The target is a MarR family transcriptional regulator from Bacillales. The site considered here is a largely helical surface that mixes aromatic and aliphatic side chains with polar and basic ones, and the binder is a nanobody (VHH).

Target sequence: MNQFEQLLIALKQVHESFVDIIQSNDDSGLTHANMFLLFMIHGQGSIKTTDISKYFDITPGAATAIADKLESLGLIARERDKKDRRVVVISLTDQGKEFLQRKRNKNVKLFEEILKDFTYEEITSVISSLQKITQAIAIYKGSK

Starting nanobody sequence: EVQLVESGGGLVQAGGSLRLSCVASGIGVLSPNMAWYRQPPGNERDWVATIILDKTFYADSVKGRFTVSRDNAKNTLYLQMNSLEPEDTATYYCWDVWLEIWGQGTLVTVSS

Here is the predicted structure of the unmutated complex.
């Protein structure tokens, strides 16, 4: 079997195993779309309600439904913009920021347990190899 | 530990341009999810622009004037700032959205 074929198989197996273990340990009840919206709001500080459907390439009704769910859970807040009260902006609440931090920490702790028998050097070596692969792909994409 | 380092700040006249850079030390690969913030003198940090994977987002105050981009070959995040105004005077920070790590900042001063 070709060495690059072995690499492709290994990457696929790790990815599928990663997705499976994260989903199996997710007890939040939120969909991928819900989590992505929270991450997008986190990355921007706040966003306009009217921009959600554009950013996510979804219908305004779907965007409203996701925002309604997240607000009912206390994870986001809607406010009228102080400069233009016709505009409604969305931001994370303190609960929403804490929720994202807990999700990150939970996933890190899960991987610490799964990989507990790896040495510091082994973990560092895996990270370095994956970063080199990511860089090579990025360079290839930039050359097209 | 990852450390973010901004550069490219300085003094520029109104109407001028600057390009800011942000690089990661340590592990050496910038996250695909990065943002620029700025802190005007005596004020809180304000969101400027975000890049998440290949999508870009801008605060209304900079839209059309500022461009965030990523040079994959150089592992560098950029903020191109055009048509600068005195109100753009601030310390500019890059921020890793996932790791929640701030850079040390680079000062931009726009004179009248």
């Amino acid at each position: 079997m070709n060495q690059f074929e072995q690499l492709l198989i290994a990457l696929k197996q790790v990815h599928e195993s990663f997705v499976d273990i994260i989903q199996s340990n997710d007890d939040s009840g939120l969909t991928h779309a819900n989590m992505f919206l929270l991450f997008m709001i986190h990355g921007q500080g706040s966003i306009k309600t009217t921009d959600i459907s554009k950013y996510f390439d979804i219908t305004p009704g779907a965007a409203t439904a996701i925002a309604d769910k997240l607000e009912s859970l206390g994870l986001i807040a809607r406010e009228r913009d102080k400069k233009d009260r016709r505009v409604v902006v969305i931001s994370l609440t303190d609960q929403g920021k804490e929720f994202l931090q807990r999700k990150r920490n939970k996933n890190v702790k899960l991987f610490e347990e799964i990989l507990k028998d790896f040495t510091y050097e082994e973990i560092t070596s895996v990270i370095s190899s994956l970063q080199k692969i990511t860089q090579a792909i990025a360079i290839y994409k930039g050359s097209k | 530990e990852v450390q973010l380092v901004e550069s490219g700040g300085g003094l520029v006249q109104a109407g001028g341009s600057l390009r800011l850079s942000c690089v990661a030390s340590g592990i050496g690969v910038l996250s695909p999810n990065m943002a620029w913030y700025r802190q005007p003198p005596g004020n809180e940090r304000d969101w400027v622009a975000t890049i998440i994977l290949d999508k870009t987002f801008y605060a209304d105050s900079v839209k059309g004037r500022f461009t965030v981009s990523r040079d994959n070959a150089k592992n560098t995040l950029y903020l191109q700032m055009n048509s600068l105004e005195p109100e753009d005077t601030a310390t500019y920070y890059c921020w890793d959205v996932w790791l929640e790590i701030w850079g040390q900042g680079t000062l931009v001063t726009v004179s009248s």

Residues are numbered sequentially along each chain, not by an antibody scheme. All structures and effects on binding are computed from a model of the interface, not measured.

In the starting complex, the nanobody's CDR loops gather around target Phe39, Met40, His42 and Gly43, while framework Asp60 forms a salt bridge with target Lys48. Each mutant is made from, and compared with, the best design so far, called the template.

The first mutant changes asparagine 33 to isoleucine in CDR1, and predicted binding is greatly improved. Both side chains rest against target Phe39, but a hydrocarbon probably suits that ring better than a polar amide. Nearby contacts also rearrange: binder Tyr37 gains a hydrogen bond to the backbone of target Gly43, binder Ile52 shifts from target Phe39 to Phe36, and binder Val97 loses its backbone hydrogen bond to target His42. This mutant becomes the template.

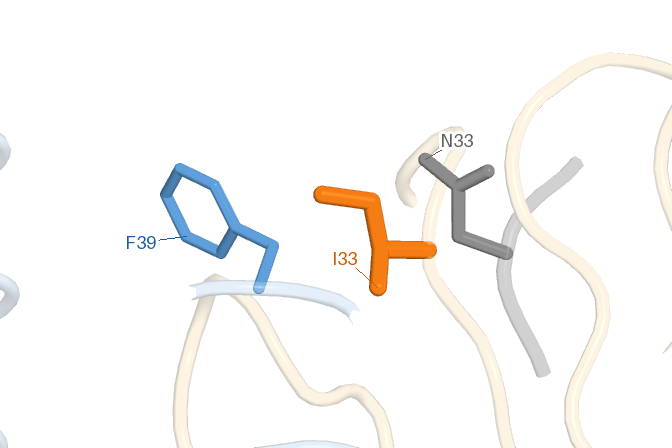
Asparagine 33 to isoleucine beside target Phe39, with the old side chain in gray, the new one in orange and the target in blue. Only one of the repeated predictions is pictured each time, with dashes for its possible hydrogen bonds; a bond that most other predictions lack is treated as absent in the text.

Changing phenylalanine 57 to methionine in CDR2 leaves predicted binding essentially unchanged. Methionine preserves the contacts with target Met40 and Tyr55 and adds Gln44, suggesting that a flexible nonpolar chain can stand in for the ring. The template keeps Phe57.

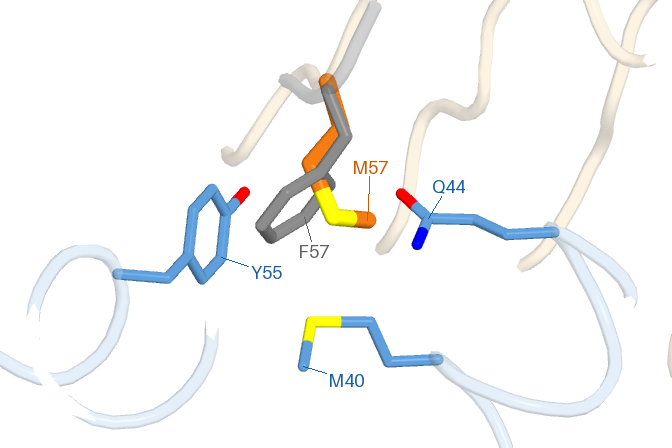
Phenylalanine 57 to methionine, with target Met40, Gln44 and Tyr55.

The CDR1 replacement of glycine 28 to valine is predicted to be harmless but brings no clear gain. Glycine only grazes target Gln131, whereas valine lies against target Ile127 and hydrogen bonds to Gln131 through its backbone. These added contacts appear to count for little, and Gly28 stays.

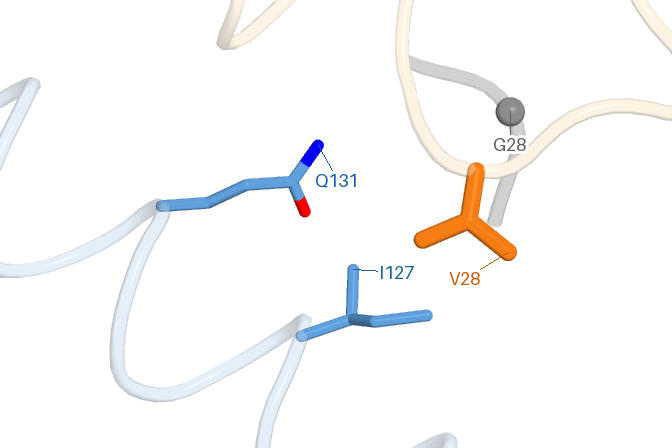
Glycine 28 to valine, with target Ile127 and Gln131.

In CDR3, changing leucine 99 to tyrosine lowers predicted affinity. Each residue makes only marginal contact with target Arg104, so the contacts do not explain the loss. The replacement is dropped.

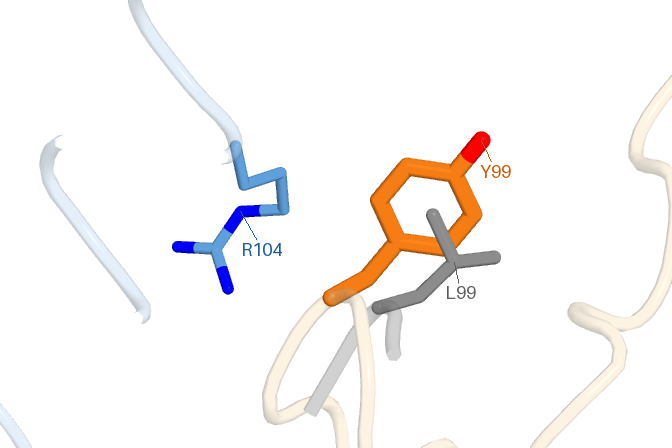
Leucine 99 to tyrosine, near target Arg104.

With valine 97 to tyrosine, also in CDR3, predicted binding is much weaker. Valine sits against target His42 and Gly43, while the mutant cannot be placed reliably on the target. A large ring may not fit so close to the target's backbone, and Val97 is retained.

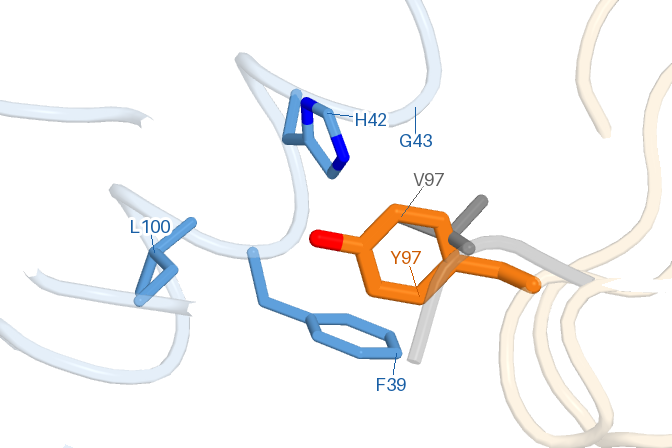
Valine 97 to tyrosine, with target Phe39, His42, Gly43 and Leu100.

Changing CDR3 glutamate 100 to tyrosine is predicted to be harmful. Tyrosine keeps a hydrogen bond to target His42, lies against His42 and Gln101, and adds a hydrogen bond to the backbone of target Lys97. Losing the negative charge near basic target residues may outweigh these additions. Glu100 stays.

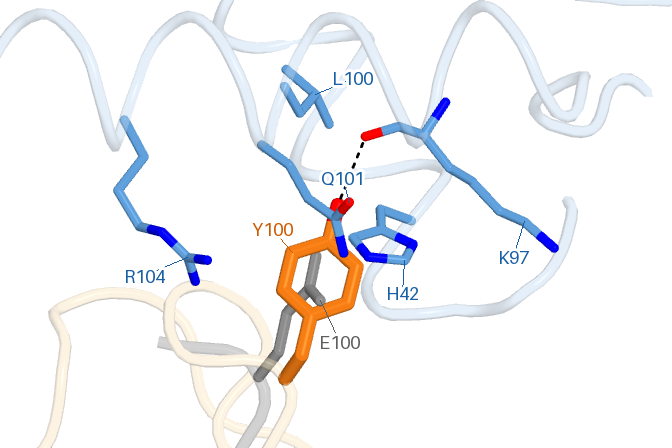
Glutamate 100 to tyrosine, with target His42, Lys97, Gln101 and Arg104.

Predicted binding is reduced when the replacement is phenylalanine 57 to glycine. Packing against target Met40 and Tyr55 gives way to faint contact with Gln44 and Tyr55, although binder Ile27 gains a contact with target Thr124. Removing the side chain probably leaves this patch uncovered, and the mutant is set aside.

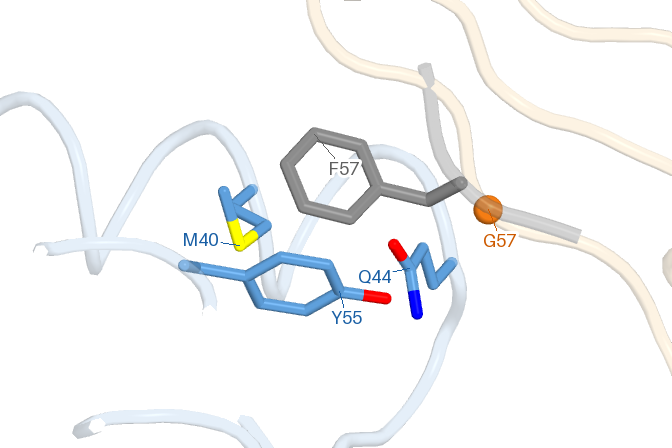
Phenylalanine 57 to glycine, with target Met40, Gln44 and Tyr55.

A double mutant in CDR3, tryptophan 98 to tyrosine with leucine 99 to phenylalanine, has higher predicted affinity. Tyr98, like tryptophan, lies against target Phe39 and Arg104 and hydrogen bonds to Arg104 through its backbone. The backbone of Phe99 adds another bond to that arginine, which leucine only brushed, and binder Ile27 meets target Thr124. This comparison alone cannot divide the credit, and both replacements enter the template.

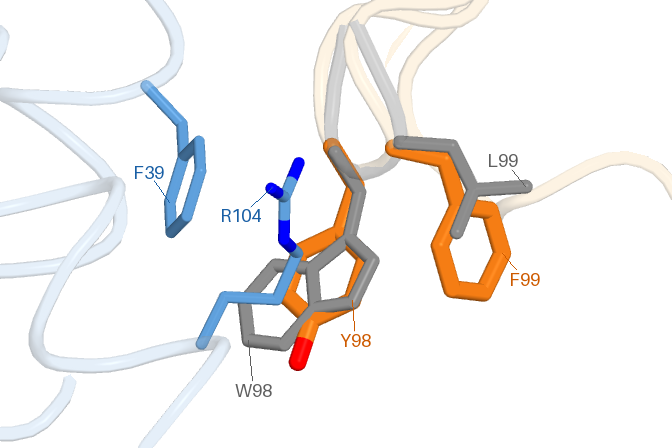
Tryptophan 98 to tyrosine and leucine 99 to phenylalanine, with target Phe39 and Arg104.

Changing threonine 50 to alanine in CDR2 weakens predicted binding. Threonine lightly touches target Gly43 and Gln44, and alanine brushes only Gln44. Such slight contacts hardly explain the loss, though threonine might fill space or support the local fold. It is retained.

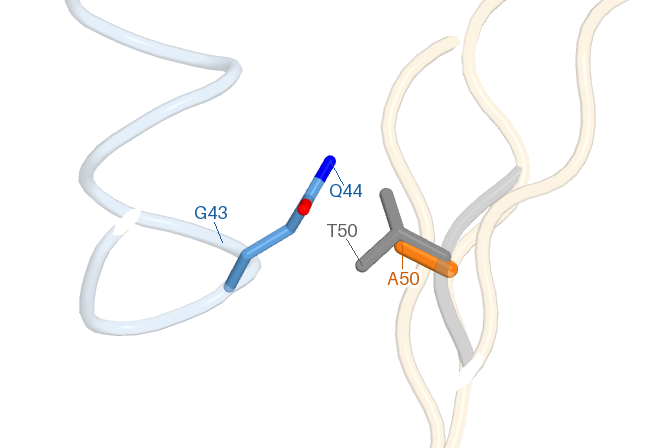
Threonine 50 to alanine, with target Gly43 and Gln44.

For phenylalanine 57 to serine, predicted affinity is about the same. Serine gives up the ring's packing against target Met40, Gln44 and Tyr55 but forms a hydrogen bond to Gln44. Together with the methionine and glycine mutants, this suggests that either packing or a polar bond suffices here, whereas having neither is costly. The template is unchanged.

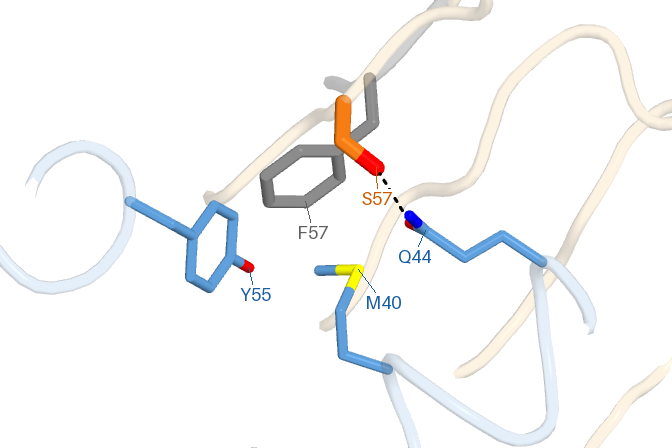
Phenylalanine 57 to serine, with target Met40, Gln44 and Tyr55.

Reverting tyrosine 98 to tryptophan, with Phe99 still present, reduces predicted binding. The contacts with target Phe39 and Arg104 persist, but binder Ile27 loses its contact with target Thr124. This isolates a benefit of Tyr98, whose smaller ring may let the nanobody seat better, and tyrosine stays.

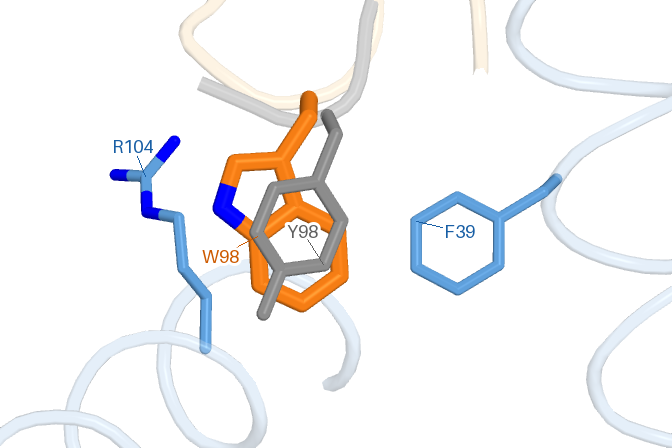
Tyrosine 98 to tryptophan, with target Phe39 and Arg104.

The replacement of isoleucine 33 to tryptophan is predicted to be harmful. Tryptophan still meets target Phe39, and binder Tyr37 gains a hydrogen bond to the backbone of target Gly45. Since isoleucine outperforms both asparagine and tryptophan, the position seems to prefer a nonpolar side chain of moderate size. Ile33 is kept.

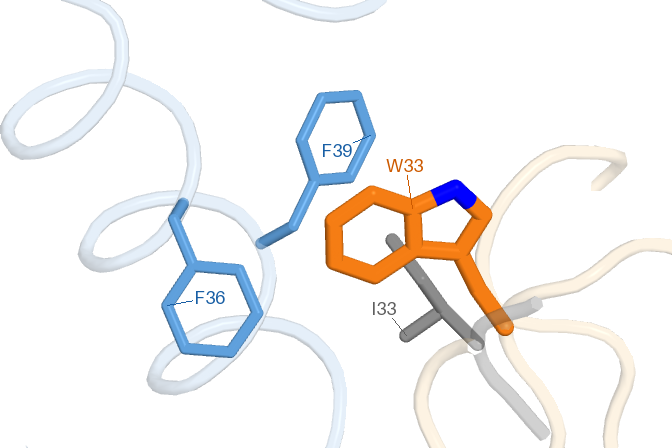
Isoleucine 33 to tryptophan, with target Phe36 and Phe39.

Combining threonine 50 to asparagine with tyrosine 98 to arginine makes predicted binding far weaker. The template has Thr50 near target Gly43 and Gln44, and Tyr98 against target Phe39 and Arg104, but no dependable arrangement emerges for the mutant. Repulsion between the new arginine and target Arg104 is plausible, although either replacement could be responsible. Neither is carried forward.

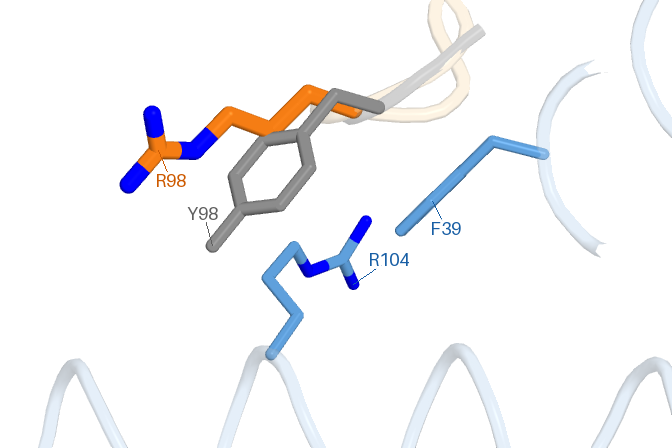
Tyrosine 98 to arginine, with the mutant laid onto the template's pose beside target Phe39 and Arg104.

Changing glutamate 100 to valine gives much lower predicted affinity. In this template, glutamate only skims target His42, Gln101 and Arg104. Valine retains just the light contact with His42, and binder Asn72 loses its contact with target Thr134. A longer-range attraction between glutamate and Arg104 could account for a loss larger than the contacts suggest. The mutant is discarded.

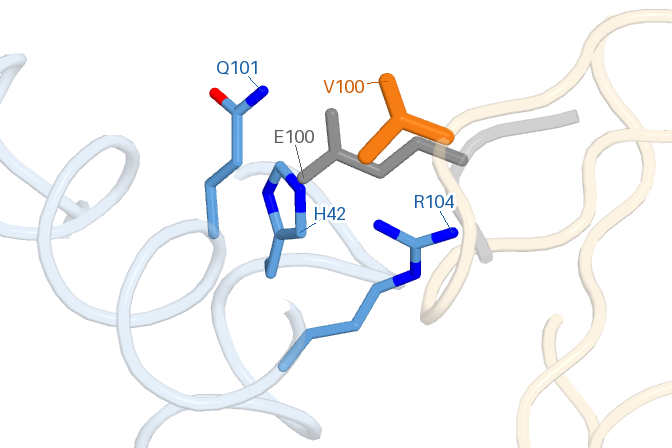
Glutamate 100 to valine, with target His42, Gln101 and Arg104.

With glutamate 100 to isoleucine, predicted binding is also sharply reduced. Isoleucine stays marginally in contact with target Gln101 and Arg104 but leaves His42, while binder Ile27 moves from target Thr124 to Tyr120. Tyrosine, valine and isoleucine all remove the charge, consistent with an electrostatic role for Glu100, which remains in place.

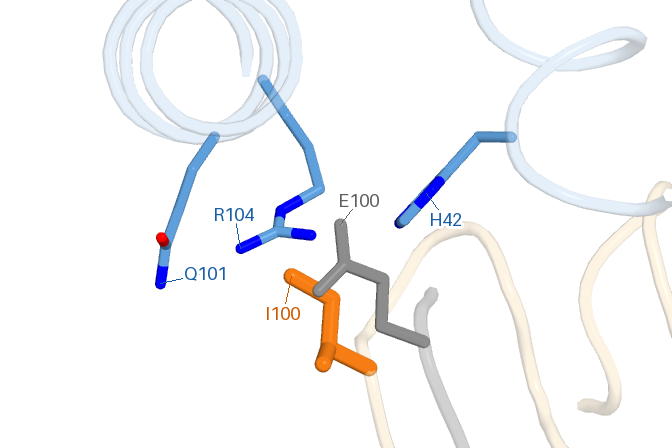
Glutamate 100 to isoleucine, with target His42, Gln101 and Arg104.

Pairing valine 29 to glutamate in CDR1 with leucine 53 to glycine in CDR2 is predicted to be very harmful. Glu29 lies against target Gln131 as valine did, while Gly53 loses leucine's slight contact with target Phe36. Binder Phe99 gains packing against target Arg104, and binder Asn72 parts from target Thr134. A poorly placed charge or a loosened CDR2 might be responsible, but the effects are not separated. Both replacements are dropped.

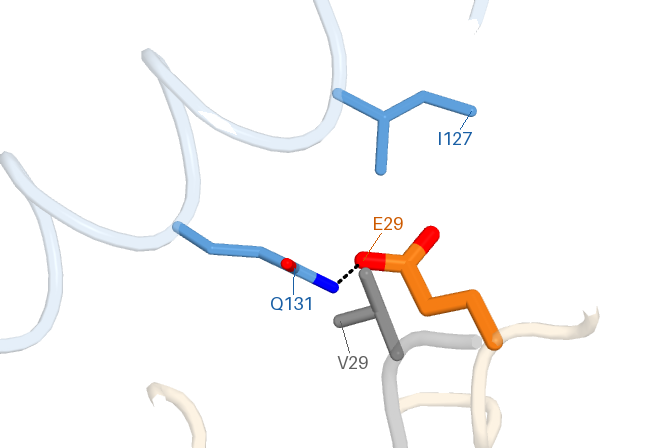
Valine 29 to glutamate, with target Ile127 and Gln131.

The mutant carrying phenylalanine 99 to proline and glutamate 100 to aspartate shows weaker predicted binding. Proline preserves the backbone hydrogen bond to target Arg104, but the shorter aspartate makes no consistent target contact. Binder Thr50 settles against target Gln44, while binder Phe57 and Asn72 lose contact with target Met40 and Thr134, respectively. The acid's reach may matter as well as its charge, or proline may distort the loop. The template stands.

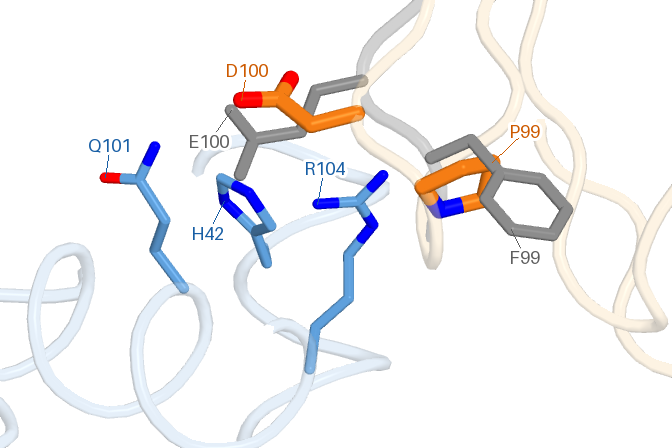
Phenylalanine 99 to proline and glutamate 100 to aspartate, with target His42, Gln101 and Arg104.

Changing phenylalanine 99 to glutamine is predicted to be helpful. The backbone hydrogen bond to target Arg104 fades to a glancing contact, so the contacts do not explain the gain. No side chain tried here packs consistently against the target, and a flexible polar one may suit what is probably an exposed position. Gln99 is carried forward.

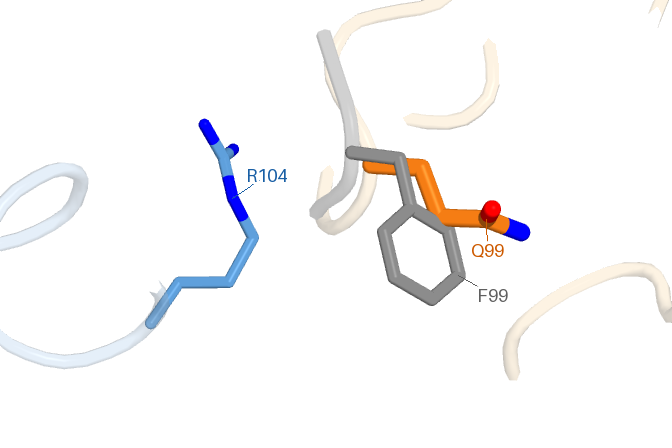
Phenylalanine 99 to glutamine, near target Arg104.

This mutant is the best design overall, with far stronger predicted binding than the starting nanobody and a confidently modelled interface. Its net replacements are asparagine 33 to isoleucine, tryptophan 98 to tyrosine and leucine 99 to glutamine.

Final nanobody sequence: EVQLVESGGGLVQAGGSLRLSCVASGIGVLSPIMAWYRQPPGNERDWVATIILDKTFYADSVKGRFTVSRDNAKNTLYLQMNSLEPEDTATYYCWDVYQEIWGQGTLVTVSS

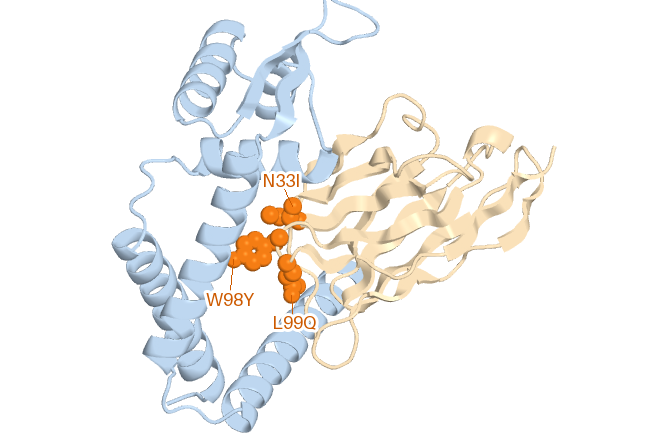
The final complex, with the target in pale blue, the nanobody in pale orange and the side chains that differ from the start as orange spheres.

The predictions favor a binder that covers the target surface from Phe36 to Gln44 with side chains of well-matched size. On the binder, that means isoleucine at 33 against target Phe39, tyrosine at 98 against target Phe39 and Arg104, and a compact valine at 97 against target His42 and Gly43. Binder Tyr37, Trp47, Ile52 and Trp95 surround this core and Asp60 pairs with target Lys48, although none of these is varied. Binder residues 27 to 29 cover a second patch around target Gln131.

The predictions also favor glutamate at binder position 100, threonine at 50 and glutamine at 99, despite their sparse direct contacts, while position 57 accepts phenylalanine, methionine or serine. They argue against oversized rings at 33, 97 and 98, tyrosine at 99, trimming 57 to glycine or 50 to alanine, and exchanging the acid at 100 for an aromatic or, especially, a branched aliphatic side chain.